Engineer: The target is transcription antitermination protein NusB from Aromatoleum aromaticum.

Target sequence: MSSKAARRRAREFALQGIYQWLLSANSMLLIEEHVSQVSGFDKADRELFISLLRGTLNNVDDLQAEFAPFIHRAVHELSPVERAILLLATHELKHNLDTPYRVIINEAIELAKSYGGTDGHRFVNGVLDKLATQLRVTEVSAGRS

Starting minibinder: NTKKLSAKIYAALFNVGKIRKQGSPEELKEFYEQLKEFAEKVKDNPELYKAVKIAIKEVEEELKKQ

Analyst: All structures and binding outcomes here are computed predictions, not measurements.

Engineer: The starting design is our reference. The first mutant changes L to F at position 13 and G to V at position 17, in the binder's first helix. L13 rests against target Y19, while G17 grazes target S114 and Y115. Is it predicted to bind less or more avidly?

Analyst: Far less avidly. No reliable bound arrangement emerges. Both mutations add bulk, so crowding is plausible, but this pair cannot separate their effects.

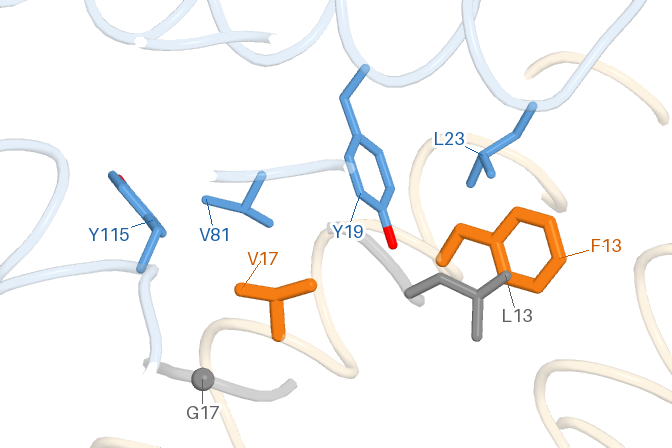
L to F at position 13 and G to V at position 17, with old side chains gray, new ones orange, and target Y19, L23, V81 and Y115 blue. The close-ups each come from a single predicted structure, whose polar contacts are dashed; only those that persist from model to model count as bonds in the text.

Engineer: Next come L to I at position 13, beside target Y19, and K to R at position 21, where lysine hydrogen-bonds to the backbone of target K113 and G116. Does the pair favour binding or disfavour it?

Analyst: Neither, the prediction suggests, so the reference stands. I13 still meets target Y19 and makes a backbone hydrogen bond to it. R21 lies against target K113 and bonds to the backbone of K113, G117 and T118. Both swaps conserve the chemistry, which may explain the tolerance.

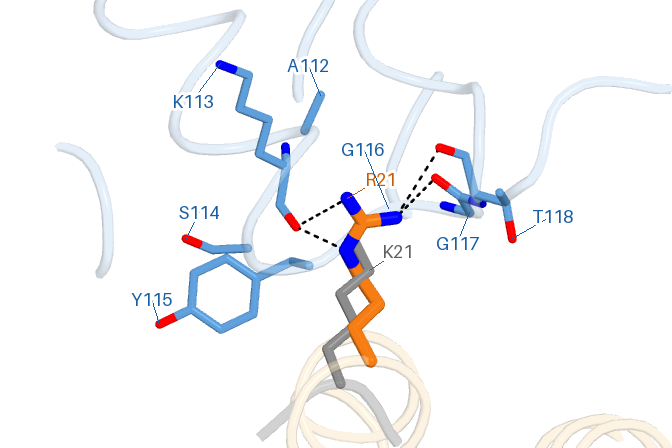
K to R at position 21, with target K113, G116, G117 and T118.

Engineer: Binder F14, in the first helix, nestles among target L15, Q16, Y19 and Y115. Is F to T at position 14 worth pursuing?

Analyst: No, predicted binding is far worse, with no dependable placement on the target. Small, polar threonine probably cannot replace the ring's broad nonpolar surface.

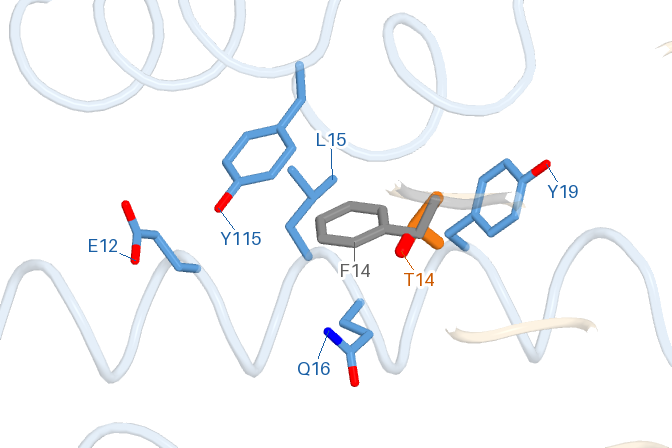
F to T at position 14, with target L15, Q16, Y19 and Y115.

Engineer: True or false: L to F at position 13 alone, replacing the leucine against target Y19, would cost binding.

Analyst: True, the predicted loss is large, and the complex becomes uncertain. This mutation is thus damaging even without valine at 17, perhaps because a rigid ring fits poorly in leucine's space.

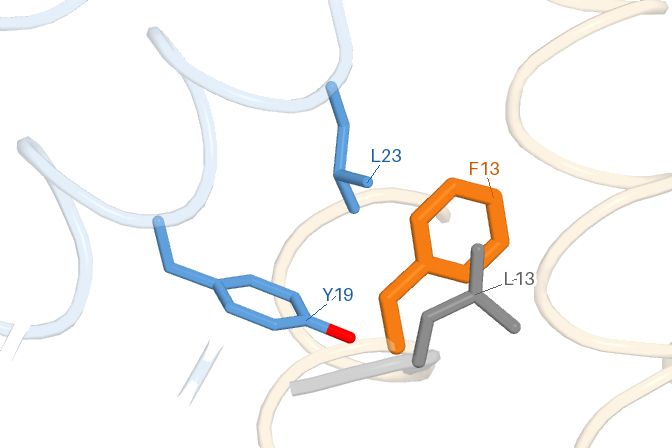
L to F at position 13, with target Y19 and L23.

Engineer: Binder A11, in the first helix, only brushes target Q16. Does A to I at position 11 weaken binding?

Analyst: No, modelled binding looks unaffected. Isoleucine reaches target V38, so there seems to be room, but without a clear gain the reference keeps alanine.

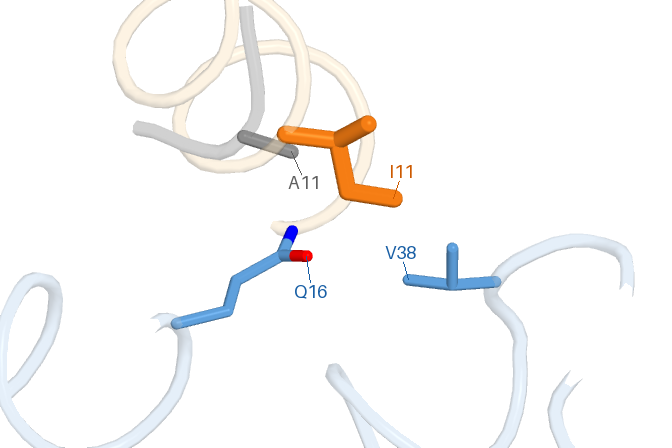
A to I at position 11, with target Q16 and V38.

Engineer: What would you expect from F to Y at position 14, where the ring contacts target L15, Q16, Y19 and Y115?

Analyst: Probably much weaker binding. The binder has no convincing docked position. Tyrosine adds only a hydroxyl, which suggests the site lacks either room or a bonding partner for it.

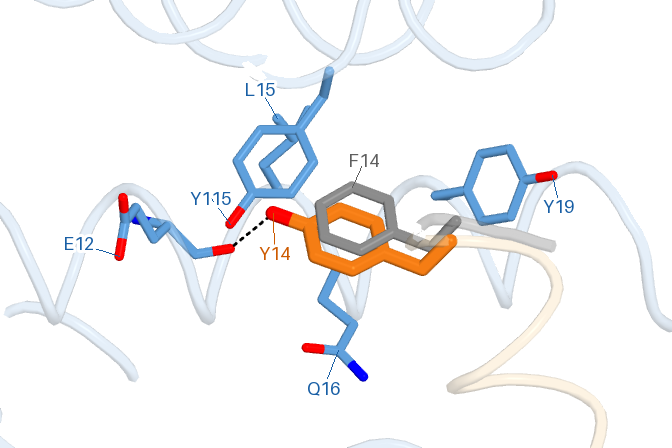
F to Y at position 14, with target L15, Q16, Y19 and Y115.

Engineer: Take A to V at position 7 with F to H at position 14. A7, in the first helix, touches target H34, and F14 occupies the patch around target Y19 and Y115. Less or more avid binding?

Analyst: Far less avid, by prediction, with no trustworthy contacts to inspect. Histidine's smaller, more polar ring is the likelier cause given the other changes at 14, though valine may contribute.

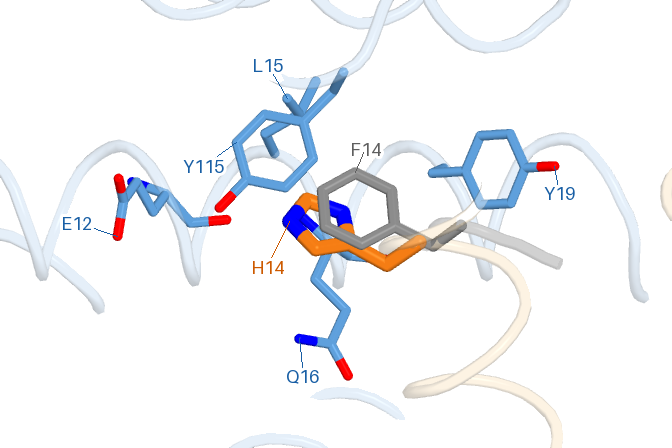
F to H at position 14, with target L15, Q16, Y19 and Y115.

Engineer: Now F to I at position 14, in that same patch, with E to Y at position 47, where the third helix skims target L23. Is binding favoured or disfavoured?

Analyst: Strongly disfavoured in the prediction, which yields no credible complex. Branched isoleucine may be a poor substitute for a flat ring, but the mutations are not separated.

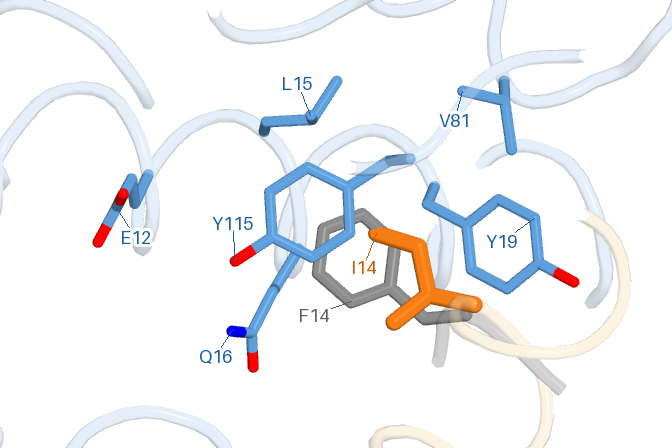
F to I at position 14, with target L15, Q16, Y19 and Y115.

Engineer: Binder I54, in the third helix, has no consistent target contact. Is I to K at position 54 worth pursuing?

Analyst: Yes, it is predicted to bind better and becomes the reference. Lysine makes no lasting target contact either, so the contacts do not explain the gain.

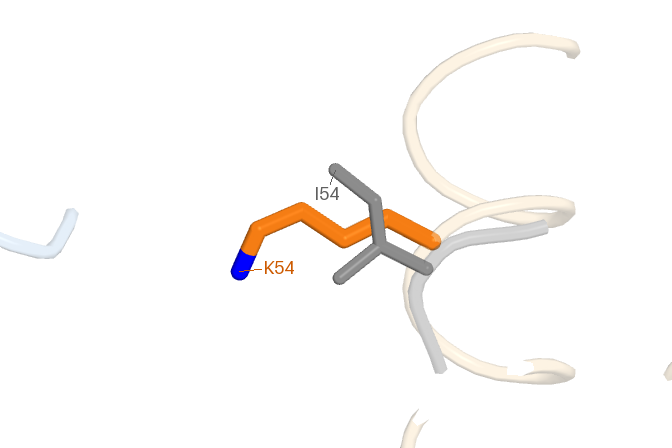
I to K at position 54, with no target residue near enough to draw.

Engineer: Binder K21 bonds to the backbone of target K113 and G116. True or false: K to N at position 21 would cost binding.

Analyst: False; it gains predicted binding, and N21 joins K54 in the reference. Asparagine keeps those bonds and adds the backbone of target S114. Binder K18 also gains a salt bridge to target E12 and a backbone-to-backbone bond with S114. The short amide, able to donate and accept hydrogen bonds, may fit this helix end more closely.

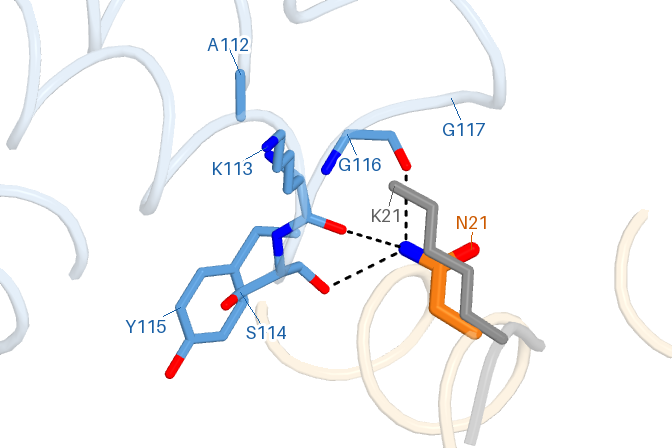
K to N at position 21, with target K113, S114 and G116.

Engineer: Does F to L at position 14, replacing the ring against target L15, Q16, Y19 and Y115, weaken binding?

Analyst: Yes, computed binding falls sharply. Leucine touches the same residues, but binder L13 loses its backbone hydrogen bond to target Y19, while binder Y10 gains one to the backbone of target L23. Keeping the neighbours is apparently insufficient without phenylalanine's shape.

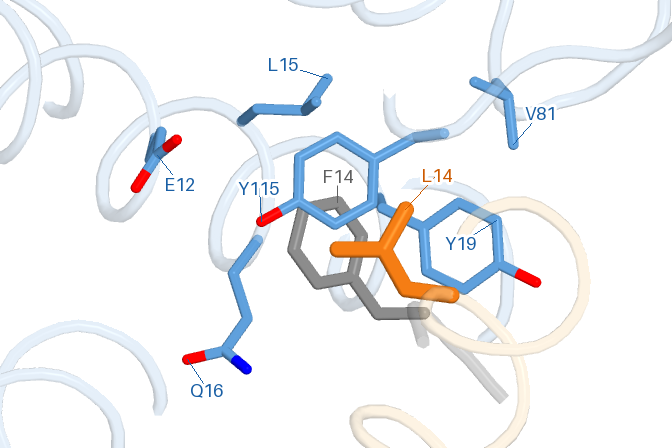
F to L at position 14, with target L15, Q16, Y19 and Y115.

Engineer: Binder Y10, in the first helix, lies against target Q20 and S24. What should Y to T at position 10 do to binding?

Analyst: Probably nothing, so Y10 stays. Threonine contacts target Y19, Q20 and L23, and binder K3 picks up target N26 and L30. Binder L13 and K18 lose their backbone bonds, and K18 its salt bridge. Gains and losses may cancel.

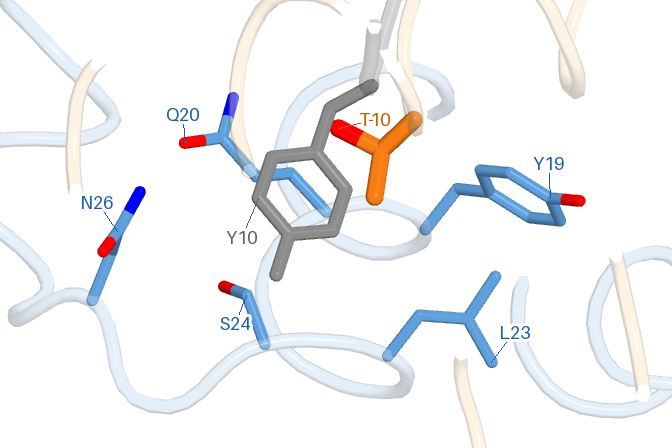
Y to T at position 10, with target Y19, Q20, L23 and S24.

Engineer: Binder N21 bonds to the backbone of target K113, S114 and G116. With N to R at position 21, is binding less or more avid?

Analyst: Less avid, as modelled. Arginine retains target K113 and G116 but drops S114, and binder K18 loses its bonds to target E12 and S114. Like lysine, arginine may be too long for the closer fit.

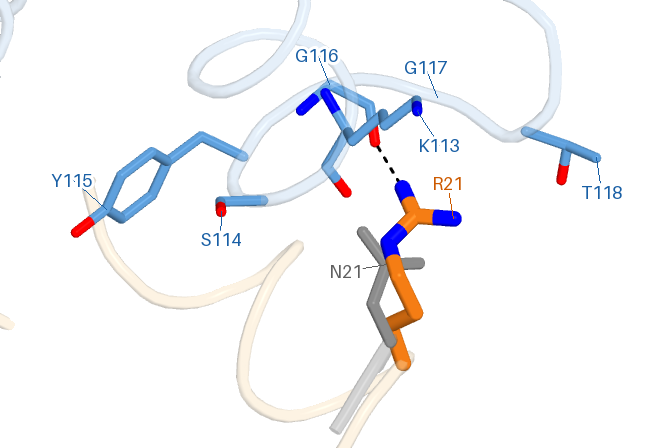
N to R at position 21, with target K113, S114 and G116.

Engineer: Consider Y to F at position 10 with L to F at position 13. Y10 touches target Q20 and S24, while L13 contacts and backbone-bonds to target Y19. Do they favour binding or disfavour it?

Analyst: They heavily disfavour predicted binding, leaving the binder's placement unresolved. Phenylalanine at 13 is damaging alone and could account for this, so we learn little about position 10.

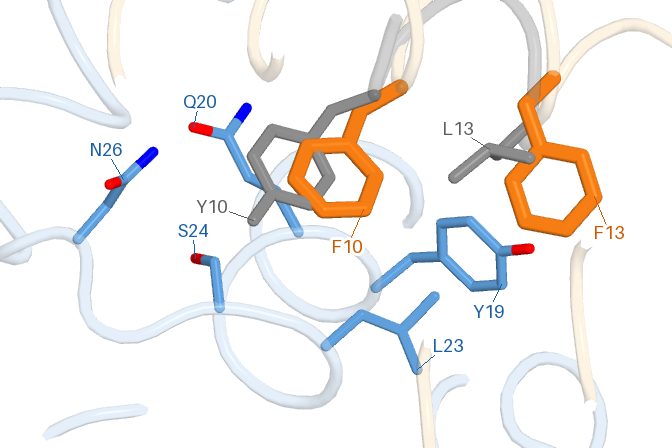
Y to F at position 10 and L to F at position 13, with target Y19, Q20, L23 and S24.

Engineer: Binder A7 sits against target H34. Is A to E at position 7 worth pursuing?

Analyst: Not for predicted binding, which is about unchanged. Glutamate still meets target H34, suggesting this spot can accommodate a longer, charged side chain.

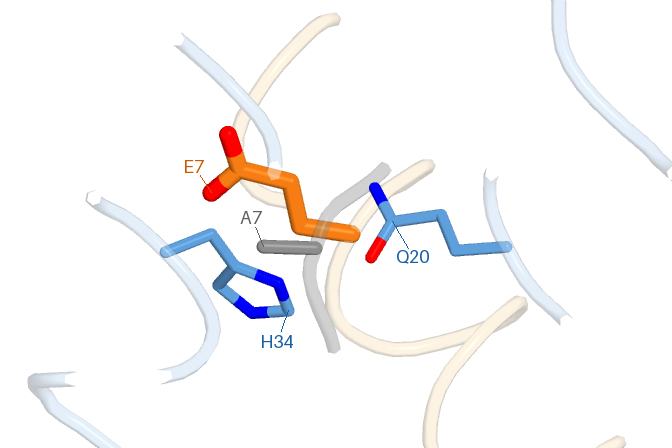
A to E at position 7, with target Q20 and H34.

Engineer: True or false: L to Y at position 13, where leucine touches and backbone-bonds to target Y19, would cost binding.

Analyst: True, much of the computed binding is lost. Tyrosine contacts target L23 instead of Y19. As with phenylalanine, an aromatic ring seems not to fit leucine's place.

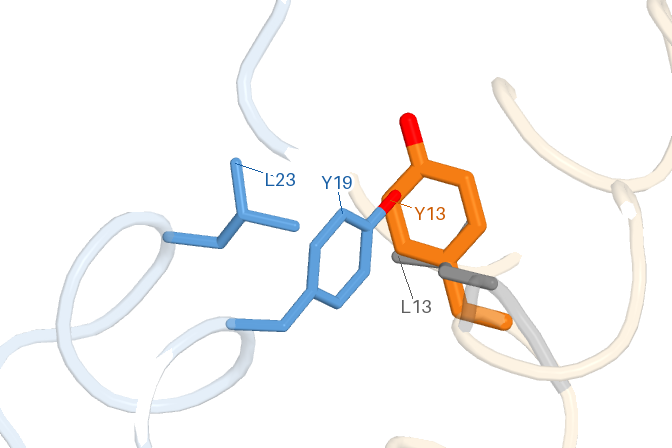
L to Y at position 13, with target Y19 and L23.

Engineer: Binder A11 grazes target Q16. Binder K18 has a salt bridge to target E12, a backbone bond with S114 and contact with Y115. Do A to E at position 11 and K to R at position 18 weaken binding?

Analyst: No, they are predicted to strengthen it, and both enter the reference. E11 reaches target V38. R18 keeps the contacts with target S114 and Y115, though the salt bridge disappears. Arginine's flat end may suit the tyrosine ring, but neither mutation can take the credit alone, and isoleucine at 11 also reaches V38 without benefit.

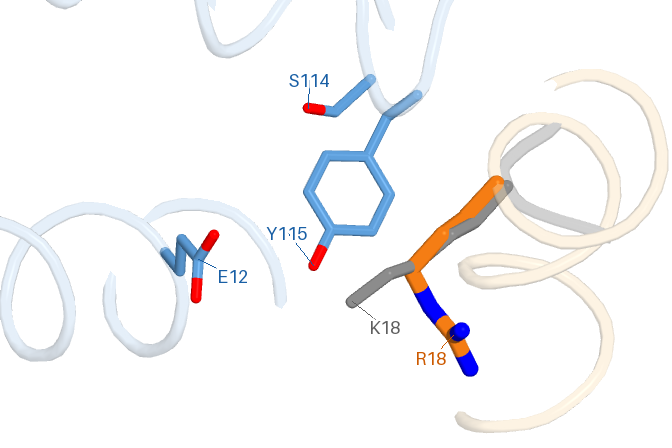
K to R at position 18, with target E12, S114 and Y115.

Engineer: Binder S6, early in the first helix, makes no persistent target contact. What would you expect from S to A at position 6?

Analyst: Probably no change in binding, so serine stays. Alanine does not engage the target either, which may be why.

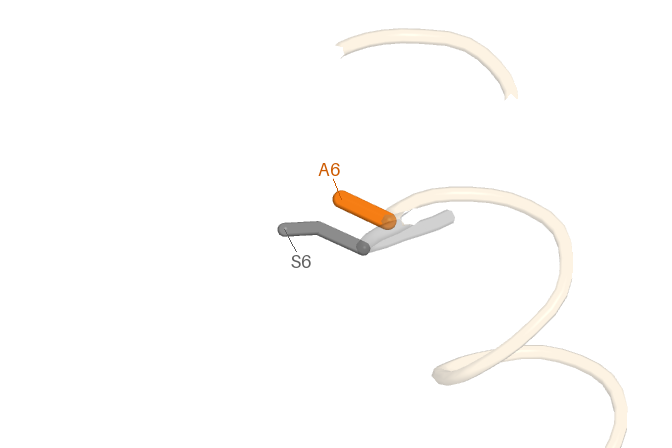
S to A at position 6, with no target residue near enough to draw.

Engineer: Binder P25, in the second helix, also lacks a regular target partner. Does P to E at position 25 make binding less or more avid?

Analyst: About equally avid, by prediction, so proline stays. Glutamate likewise appears to lie outside the interface.

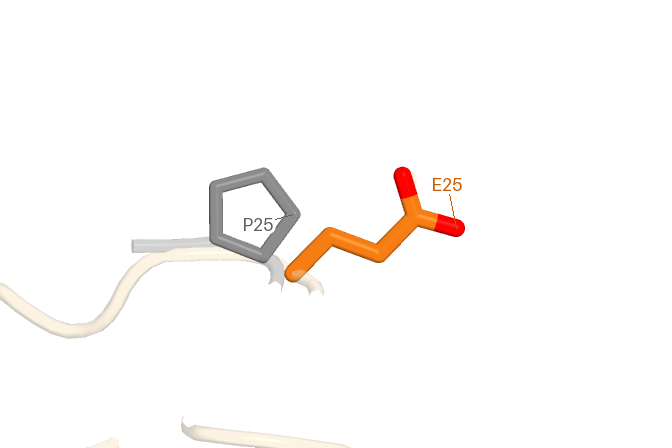
P to E at position 25, with no target residue near enough to draw.

Engineer: Which design comes out best overall?

Analyst: The one carrying A to E at position 11, K to R at position 18, K to N at position 21 and I to K at position 54. It is predicted to bind far better than the start, with a confidently modelled interface.

Final sequence: NTKKLSAKIYEALFNVGRIRNQGSPEELKEFYEQLKEFAEKVKDNPELYKAVKKAIKEVEEELKKQ

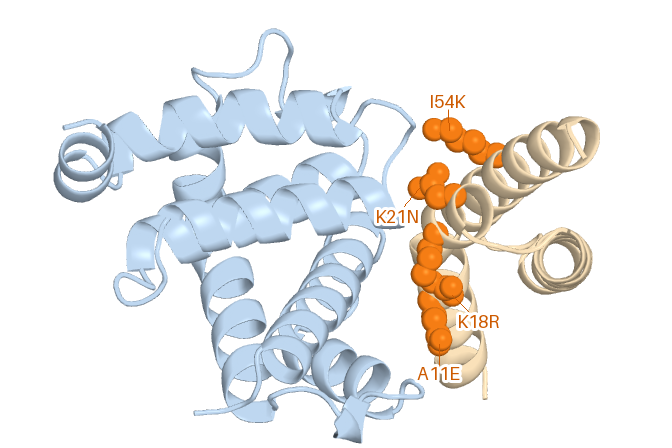
The final complex, with the target pale blue, the binder pale orange and side chains that differ from the start as orange spheres.

Engineer: What does this target want from a binder?

Analyst: The predictions favour an interface carried by the binder's first helix. At its centre, they favour phenylalanine at 14 against target L15, Q16, Y19 and Y115, and an aliphatic residue such as leucine at 13 against target Y19. Further along, they prefer asparagine at 21, bonding to the backbone of target K113, S114 and G116, with binder Q22 also bonding to S114. Arginine at 18, against target Y115, and glutamate at 11, against target V38, are favoured as a pair.

Binder positions 7 and 10 look more forgiving, accepting glutamate and threonine respectively, and lysine at 54 helps for reasons the contacts do not reveal. The predictions argue against aromatic rings at 13, long basic side chains in place of N21, and replacing F14, even with tyrosine or leucine.